Engineer: The target is the FAD assembly factor SdhE from Neisseriales: MSELIDPIEKKRVRWRSRRGLLELDLVLTRFLAERYDQLTPDEFAAYVRILDLPDTEFLELVNGKVETDDVTLAPIVAMLRSV

The starting antibody Fv, numbered sequentially along each chain, is: VH: QVQLVQSGAEVKKPGSSVKVSCKASGYTFRNYWIHWVRQAPGQGLEWMGIIDPEDGETYYNQRFKGRVTITADESTSTAYMELSSLRSEDTAVYYCARSGPGYNILVYWGQGTLVTVSS VL: DIVMTQTPLSLSVTPGQPASISCRSSQSLSSYSGQRYLHWYLQKPGQSPQLLIYKVSNRASGVPDRFSGSGSGTDFTLKISRVEAEDVGVYYCMQDGAIDATFGQGTKLEIK

Modelled complex:
């Protein structure tokens, strides 16, 4: 776990990761279990930004139906697709 | 339909405790957080705390820390708020509310429970 | 420990006229990595509060388009383009910090 990320902010972002959409929530649950605690500060910041997307857009990215042209989000998209 | 039905009004003496229930229906109880919000007569809304019914994790408004206990019973789909060491200033309507997905947008509210603290 | 301050605390409006309510936070809501959101609620007389606007500018289901929200950072505004009799009640902004929340003091809207 990176000691540069505030533990309270990690709890806040974990809370934001439950979206109320079954397919998306299954992916995010696996991501939180497998990858979340090992995120670097830059990866964490990108995750925070991707959580701000509308849920339908977010799900389409995760399912590979669309691609992002934001180079800062691409690594997090790749992680979400691999879990 | 999502519904939150709260227990009835209570009259309490100073120094005692009150436990208000909030029975949820129309959705999967463990999947959504429950908030408690109170409103003293003629006053605004005051956020008290939140519980995740899945694992019982809670967060409280610091003004209430030590006096408020929020619990949830998944087997009955019921959340509870207990306020101890009651004072006359605790006279208020107490609401439970369920958040929407991903945000603490309080979409579904209980009908409110009046708690009157008087000697 | 974010304080939300509403102005005015009371507003009396002639039907058909616009109304504007300000909400200010003691800290910027956009400066945190954990994301904090601003929501608006309406409490009509004798009722539980109801969601009006979420995430600054999104109208909740069933909310008329005469209601709009805007703002960022520390300053947020709810506007009603043409006040109607059914709009009477108390308006609250709320800071949503995921694991914490803070309401403003409320703004009572009355018909003149």
């Amino acid at each position: 776990m990176s000691e540069l990320i505030d533990p309270i902010e990690k709890k806040r972002v974990r809370w934001r990761s439950r979206r109320g959409l079954l397919e998306l929530d299954l992916v995010l649950t696996r991501f939180l279990a497998e990858r979340y605690d090992q995120l670097t500060p830059d990866e964490f910041a990108a995750y925070v930004r991707i959580l701000d997307l509308p849920d339908t857009e977010f799900l389409e990215l995760v399912n590979g139906k669309v691609e992002t042209d934001d180079v800062t989000l691409a690594p997090i998209v790749a992680m979400l697709r691999s879990v | 339909q999502v519904q939150l039905v709260q227990s009835g009004a209570e009259v309490k003496k100073p120094g005692s405790s009150v436990k208000v229930s909030c029975k949820a229906s129309g959705y999967t109880f463990r999947n959504y957080w429950i908030h408690w919000v109170r409103q003293a007569p003629g006053q605004g809304l005051e956020w008290m705390g939140i519980i995740d019914p899945e694992d019982g994790e809670t967060y409280y408004n610091q003004r209430f820390k030590g006096r408020v206990t929020i619990t949830a019973d998944e087997s009955t789909s019921t959340a509870y708020m207990e306020l101890s060491s009651l004072r006359s200033e605790d006279t208020a309507v107490y609401y439970c509310a369920r958040s929407g997905p991903g945000y603490n947008i309080l979409v579904y509210w209980g009908q409110g429970t009046l708690v009157t603290v008087s000697s | 420990d974010i304080v939300m301050t509403q102005t005015p605390l009371s507003l009396s409006v002639t039907p058909g006229q616009p109304a504007s309510i300000s909400c200010r936070s003691s800290q910027s809501l956009s400066s945190y990595s954990g994301q904090r959101y601003l929501h608006w609620y309406l409490q009509k007389p004798g009722q539980s509060p109801q969601l009006l606007i979420y995430k600054v500018s999104n109208r909740a289901s069933g909310v008329p388009d005469r209601f709009s929200g805007s703002g960022s950072g520390t300053d947020f505004t709810l506007k009603i383009s043409r006040v109607e009799a059914e709009d009477v009640g108390v308006y609250y902004c709320m800071q949503d910090g995921a694991i914490d929340a803070t309401f403003g003091q409320g703004t009572k809207l009355e018909i003149k």

Analyst: All structures and outcomes here are computed, so experiments might show something different.

Engineer: With H: and L: marking the antibody's heavy and light chains, and target residues unprefixed, what comes of swapping H:proline 101 to glutamine, H:glycine 102 to tyrosine and L:arginine 36 to glutamate?

Analyst: Predicted binding is much weaker than at the start. H:Pro101 originally rests against Arg19, H:Gly102 shares a backbone hydrogen bond with Arg18, and L:Arg36 sits near the like-charged Arg12. The variant has no reliable placement, but crowding of the heavy CDR3 loop may outweigh any relief of repulsion.

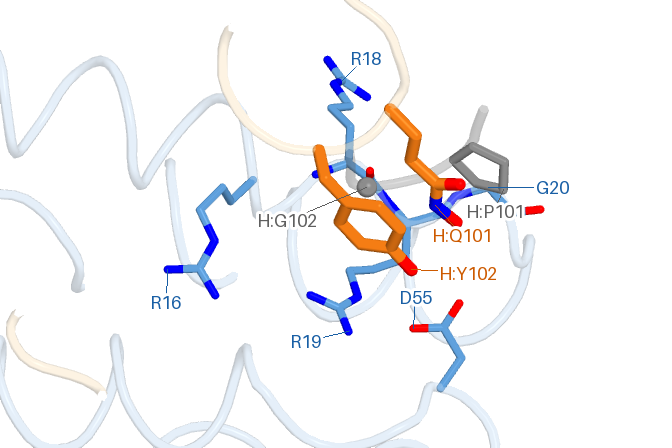
H:proline 101 to glutamine and H:glycine 102 to tyrosine, with old side chains gray, new ones orange, and target residues, including Arg18 and Arg19, blue. These views use one predicted model apiece and draw its polar contacts as dashes; the discussion ignores those that don't recur across predictions.

Engineer: What about H:glutamate 54 to aspartate with L:aspartate 96 to tryptophan?

Analyst: The calculation strongly disfavors the pair. The original acids form salt bridges with Arg18 and Arg16, respectively. Shortening one and replacing the other with a bulky ring could break both, though the new contacts are uncertain.

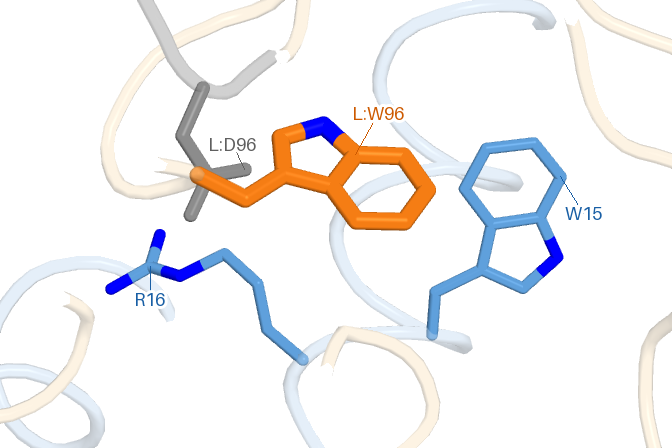
L:aspartate 96 to tryptophan beside Trp15 and Arg16.

Engineer: And H:asparagine 31 to histidine, L:glycine 34 to threonine and L:glutamine 35 to arginine?

Analyst: The modelled interface improves, making this the running best. L:Arg35 keeps the backbone hydrogen bond to Arg16 and trades contact with Val48 for packing and a salt bridge with the target's Asp52. H:Tyr103 also settles against Arg16. L:Thr34 loses a backbone bond to Glu9 and H:His31 only grazes the target, so the new charge pair is a plausible, though unisolated, cause.

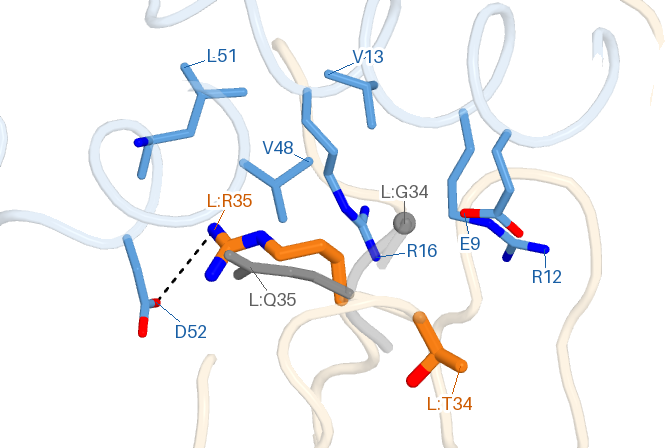
L:glutamine 35 to arginine and L:glycine 34 to threonine near the target's Glu9, Arg16 and Asp52.

Engineer: From there, what about L:arginine 35 to asparagine and L:glycine 97 to serine?

Analyst: They are predicted to destabilize the complex greatly, and no dependable pose emerges. Neutral asparagine cannot keep that salt bridge, and serine might disturb the backbone bond from L:Gly97 to Arg12.

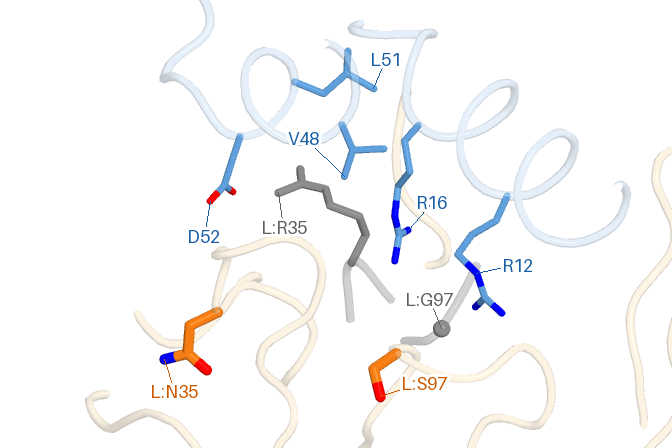
L:arginine 35 to asparagine and L:glycine 97 to serine, laid onto the earlier pose near the target's Arg12, Arg16 and Asp52.

Engineer: How do H:asparagine 104 to proline and L:tyrosine 32 to alanine fare?

Analyst: Predicted binding is weaker. Proline drops the hydrogen bond to Trp15, while L:32 makes little contact either way. Elsewhere, H:Asp52 and H:Asp55 lose the salt bridges they make with Lys11 in the running best. That may be the cost, even though H:Asp52 picks up Arg18.

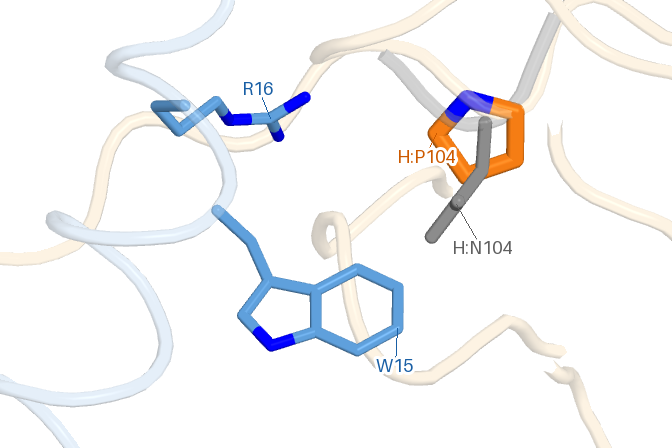
H:asparagine 104 to proline beside Trp15 and Arg16.

Engineer: Suppose we swap H:aspartate 52 to glycine, H:glycine 100 to tyrosine and H:glycine 102 to alanine?

Analyst: The modelled interface deteriorates. H:Ala102 keeps its backbone bonds and adds packing against Arg16 and Arg19, but H:Tyr100 finds no lasting partner. Lys11 loses its salt bridges to H:Asp52, H:Asp55 and H:Glu57, which probably outweighs the added packing.

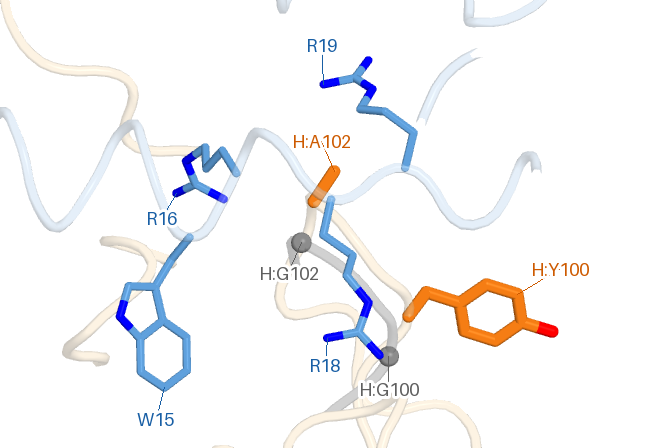
H:glycine 102 to alanine and H:glycine 100 to tyrosine with Trp15, Arg16, Arg18 and Arg19.

Engineer: What of H:glycine 100 to asparagine with H:asparagine 104 to serine?

Analyst: This variant is heavily disfavored by the calculation. In the running best, H:Gly100 brushes Trp15 and H:Asn104 hydrogen-bonds to it. The loop may need glycine's flexibility, but without a trustworthy pose the cause stays open.

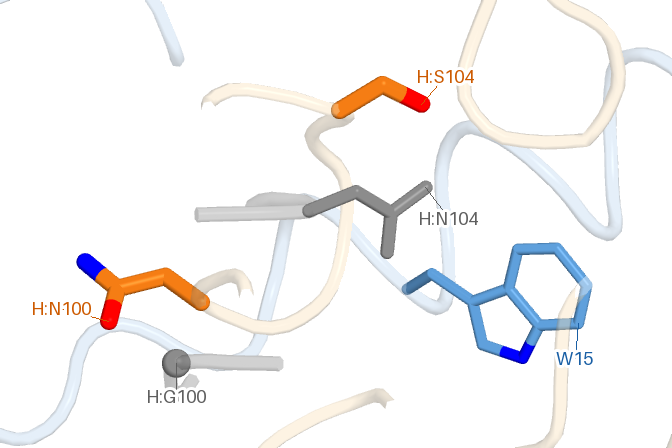
H:asparagine 104 to serine and H:glycine 100 to asparagine beside Trp15.

Engineer: And H:tyrosine 103 to aspartate with L:tyrosine 37 to arginine?

Analyst: Predicted binding is far weaker, with no settled placement. Both tyrosines lie against Arg16, while H:Tyr103 hydrogen-bonds to Arg19 and L:Tyr37 to the target's Asp52. Aromatic rings suit arginine's flat, charged end, so losing both probably hurts.

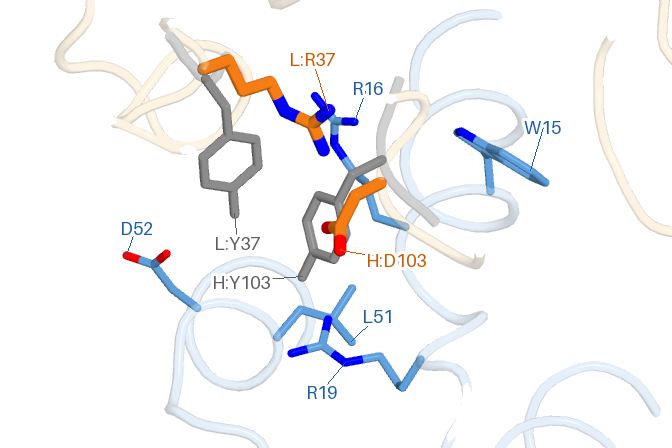
L:tyrosine 37 to arginine and H:tyrosine 103 to aspartate, laid onto the earlier pose near the target's Arg16, Arg19 and Asp52.

Engineer: What happens with H:tryptophan 33 to valine and H:asparagine 104 to isoleucine?

Analyst: The pair is predicted to stabilize the complex and joins the running best. H:Val33 keeps contact with Trp15 but releases Lys11, and H:Ile104 has no steady partner, so the old hydrogen bond to Trp15 appears dispensable. The pose shifts: H:Pro101 leaves Arg18, Arg19 and Gly20, while H:Ile50 and H:Asp52 close against Trp15, the aspartate adding a hydrogen bond. The smaller valine may make room for the target's ring.

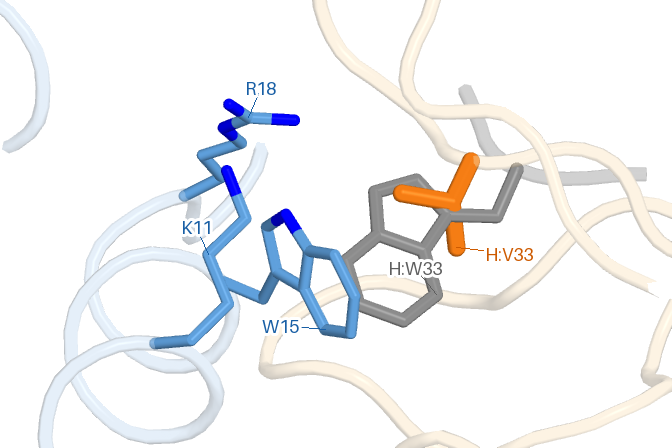
H:tryptophan 33 to valine with Lys11, Trp15 and Arg18.

Engineer: How about H:glutamate 57 to tyrosine and L:alanine 98 to valine?

Analyst: Predicted binding is stronger, and both swaps carry forward. H:Tyr57 exchanges a salt bridge with Lys11 for packing against Lys11 and Trp15, while L:Val98 touches Arg12 less than alanine does. The pose shifts again, bringing H:Tyr59 onto Ile8, and L:Gly97 and L:Ile99 to Arg12. With two acids still serving Lys11, a ring may be worth more than a third.

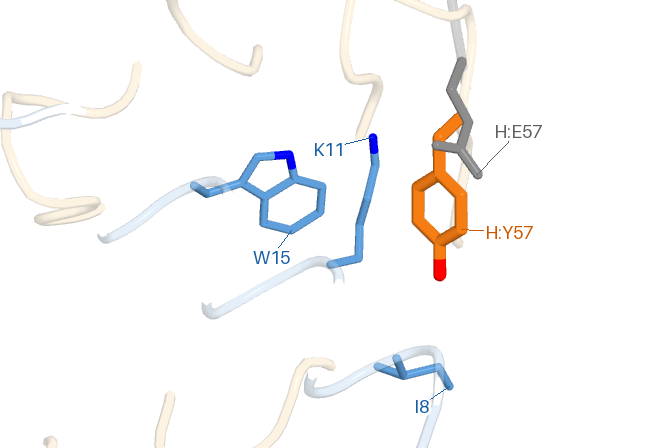
H:glutamate 57 to tyrosine with Ile8, Lys11 and Trp15.

Engineer: What follows from H:tyrosine 103 to isoleucine, L:glycine 97 to alanine and L:isoleucine 99 to arginine?

Analyst: The modelled interface deteriorates sharply. H:103 loses its packing against Trp15 and Arg16, and L:97 its backbone bond to Arg12. L:Arg99 keeps Ile8 and gains a salt bridge with Asp6, but gives up Arg12 and Trp15. New charge pairing apparently cannot repay those losses.

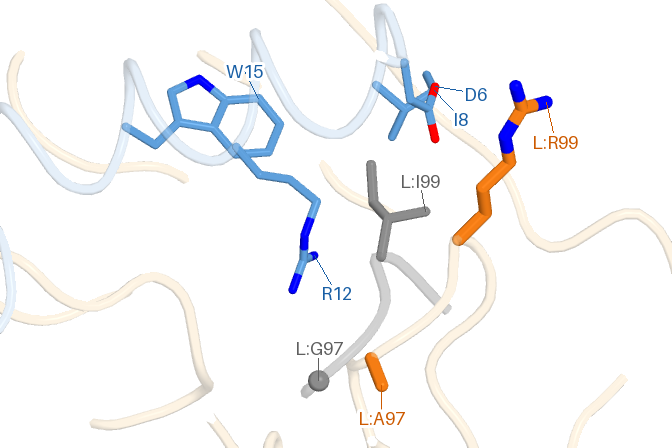
L:isoleucine 99 to arginine and L:glycine 97 to alanine with Asp6, Ile8, Arg12 and Trp15.

Engineer: And H:tyrosine 103 to aspartate, now with L:valine 98 to glycine?

Analyst: The calculation disfavors this by a wide margin. H:Asp103 forms a salt bridge with Arg16 but lacks the ring's packing against Trp15 and Arg16, and L:Asp96 loses its backbone bond to Arg12. Contact at L:98 is faint either way, so the missing ring is a likely culprit.

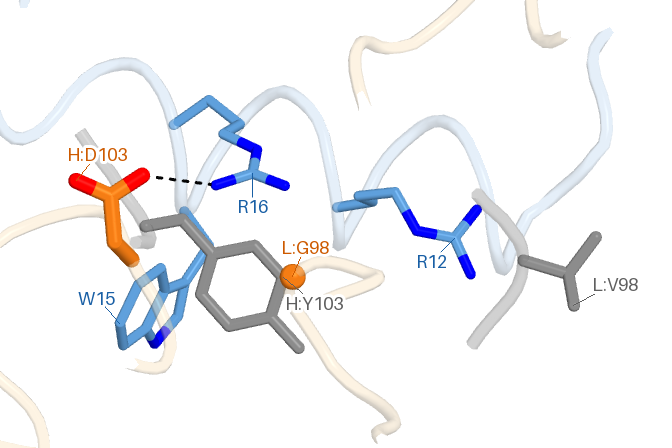
H:tyrosine 103 to aspartate and L:valine 98 to glycine with Arg12, Trp15 and Arg16.

Engineer: What do H:histidine 31 to glutamine and L:tyrosine 37 to glutamine do?

Analyst: They make predicted binding much weaker. H:31 still skims Arg18, L:37 loses a slight touch on Arg16, and H:Tyr59 leaves Ile8, while L:Val98 gains packing. These changes do not explain so large a drop.

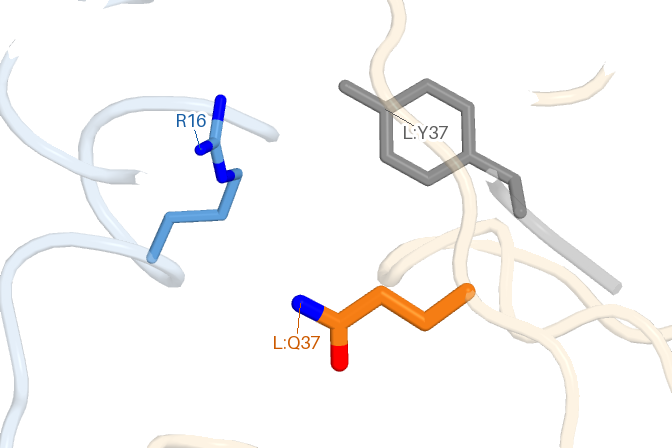
L:tyrosine 37 to glutamine beside Arg16.

Engineer: How about H:aspartate 52 to glutamate, H:tyrosine 57 to phenylalanine and H:glycine 102 to asparagine?

Analyst: Together they are predicted to destabilize the complex severely. H:Glu52 and H:Phe57 keep their partners and add Arg18 and Ile8, respectively. However, H:Asn102 trades the backbone bond with Arg18 for contact with Arg19, and H:Tyr103 comes off Trp15, suggesting that a disturbed loop is the problem.

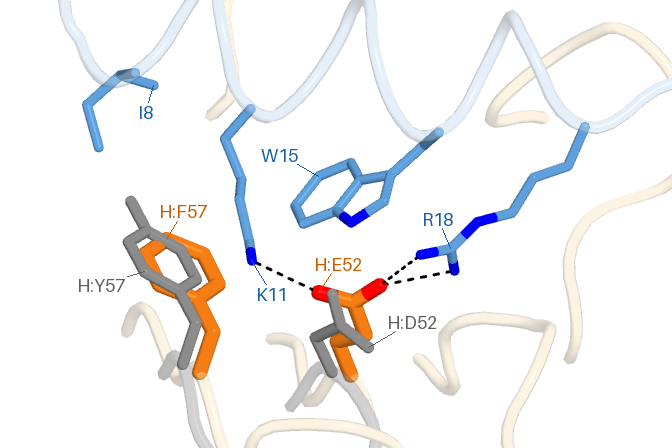
H:aspartate 52 to glutamate and H:tyrosine 57 to phenylalanine with Ile8, Lys11, Trp15 and Arg18.

Engineer: And H:aspartate 52 to alanine with H:aspartate 55 to glutamate?

Analyst: Predicted binding is far weaker, and the pose is unresolved. Both aspartates pair with Lys11, and H:Asp52 also hydrogen-bonds to Trp15. Alanine's side chain can do neither, and the longer acid at H:55 presumably cannot compensate.

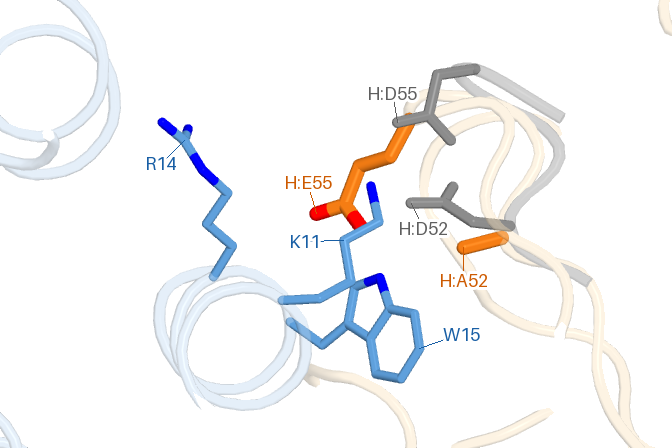
H:aspartate 55 to glutamate and H:aspartate 52 to alanine, laid onto the earlier pose near Lys11, Arg14 and Trp15.

Engineer: Which design comes out best overall?

Analyst: The one carrying H:His31, H:Val33, H:Tyr57, H:Ile104, L:Thr34, L:Arg35 and L:Val98. Its interface is confidently modelled, and its predicted binding is far stronger than at the start. Its sequence is: VH: QVQLVQSGAEVKKPGSSVKVSCKASGYTFRHYVIHWVRQAPGQGLEWMGIIDPEDGYTYYNQRFKGRVTITADESTSTAYMELSSLRSEDTAVYYCARSGPGYIILVYWGQGTLVTVSS VL: DIVMTQTPLSLSVTPGQPASISCRSSQSLSSYSTRRYLHWYLQKPGQSPQLLIYKVSNRASGVPDRFSGSGSGTDFTLKISRVEAEDVGVYYCMQDGVIDATFGQGTKLEIK

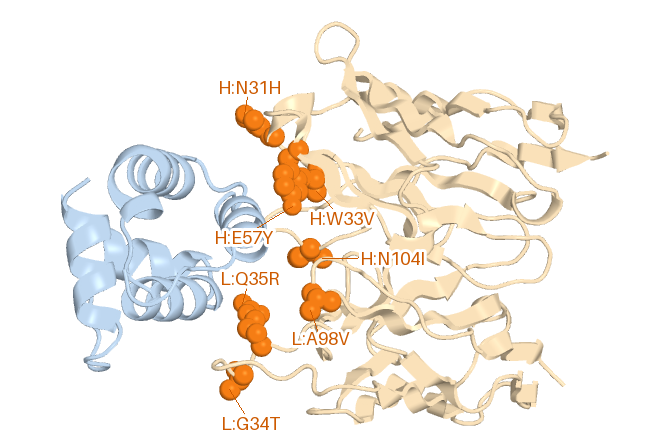
The final complex, with the target pale blue, the binder pale orange and side chains that differ from the start as orange spheres.

Engineer: So what does this target want from a binder?

Analyst: The predictions favor nonpolar and aromatic packing around Trp15, supplied by H:Val33, H:Ile50, H:Tyr57, H:Tyr103 and L:Ile99, with H:Tyr59 covering Ile8. They favor aspartates at H:52 and H:55 for Lys11, and glycines at H:102 and L:97, whose backbones bond to Arg18 and Arg12. L:Asp96 adds a backbone bond to Arg12, and L:Ser33 a hydrogen bond to the target's Asp52.

They disfavor variants that enlarge those glycines, remove the acid at H:52, or replace H:Tyr103, L:Tyr37 or L:Ile99, even where a new salt bridge forms. Every variant combines swaps, so these preferences for single positions remain inferences.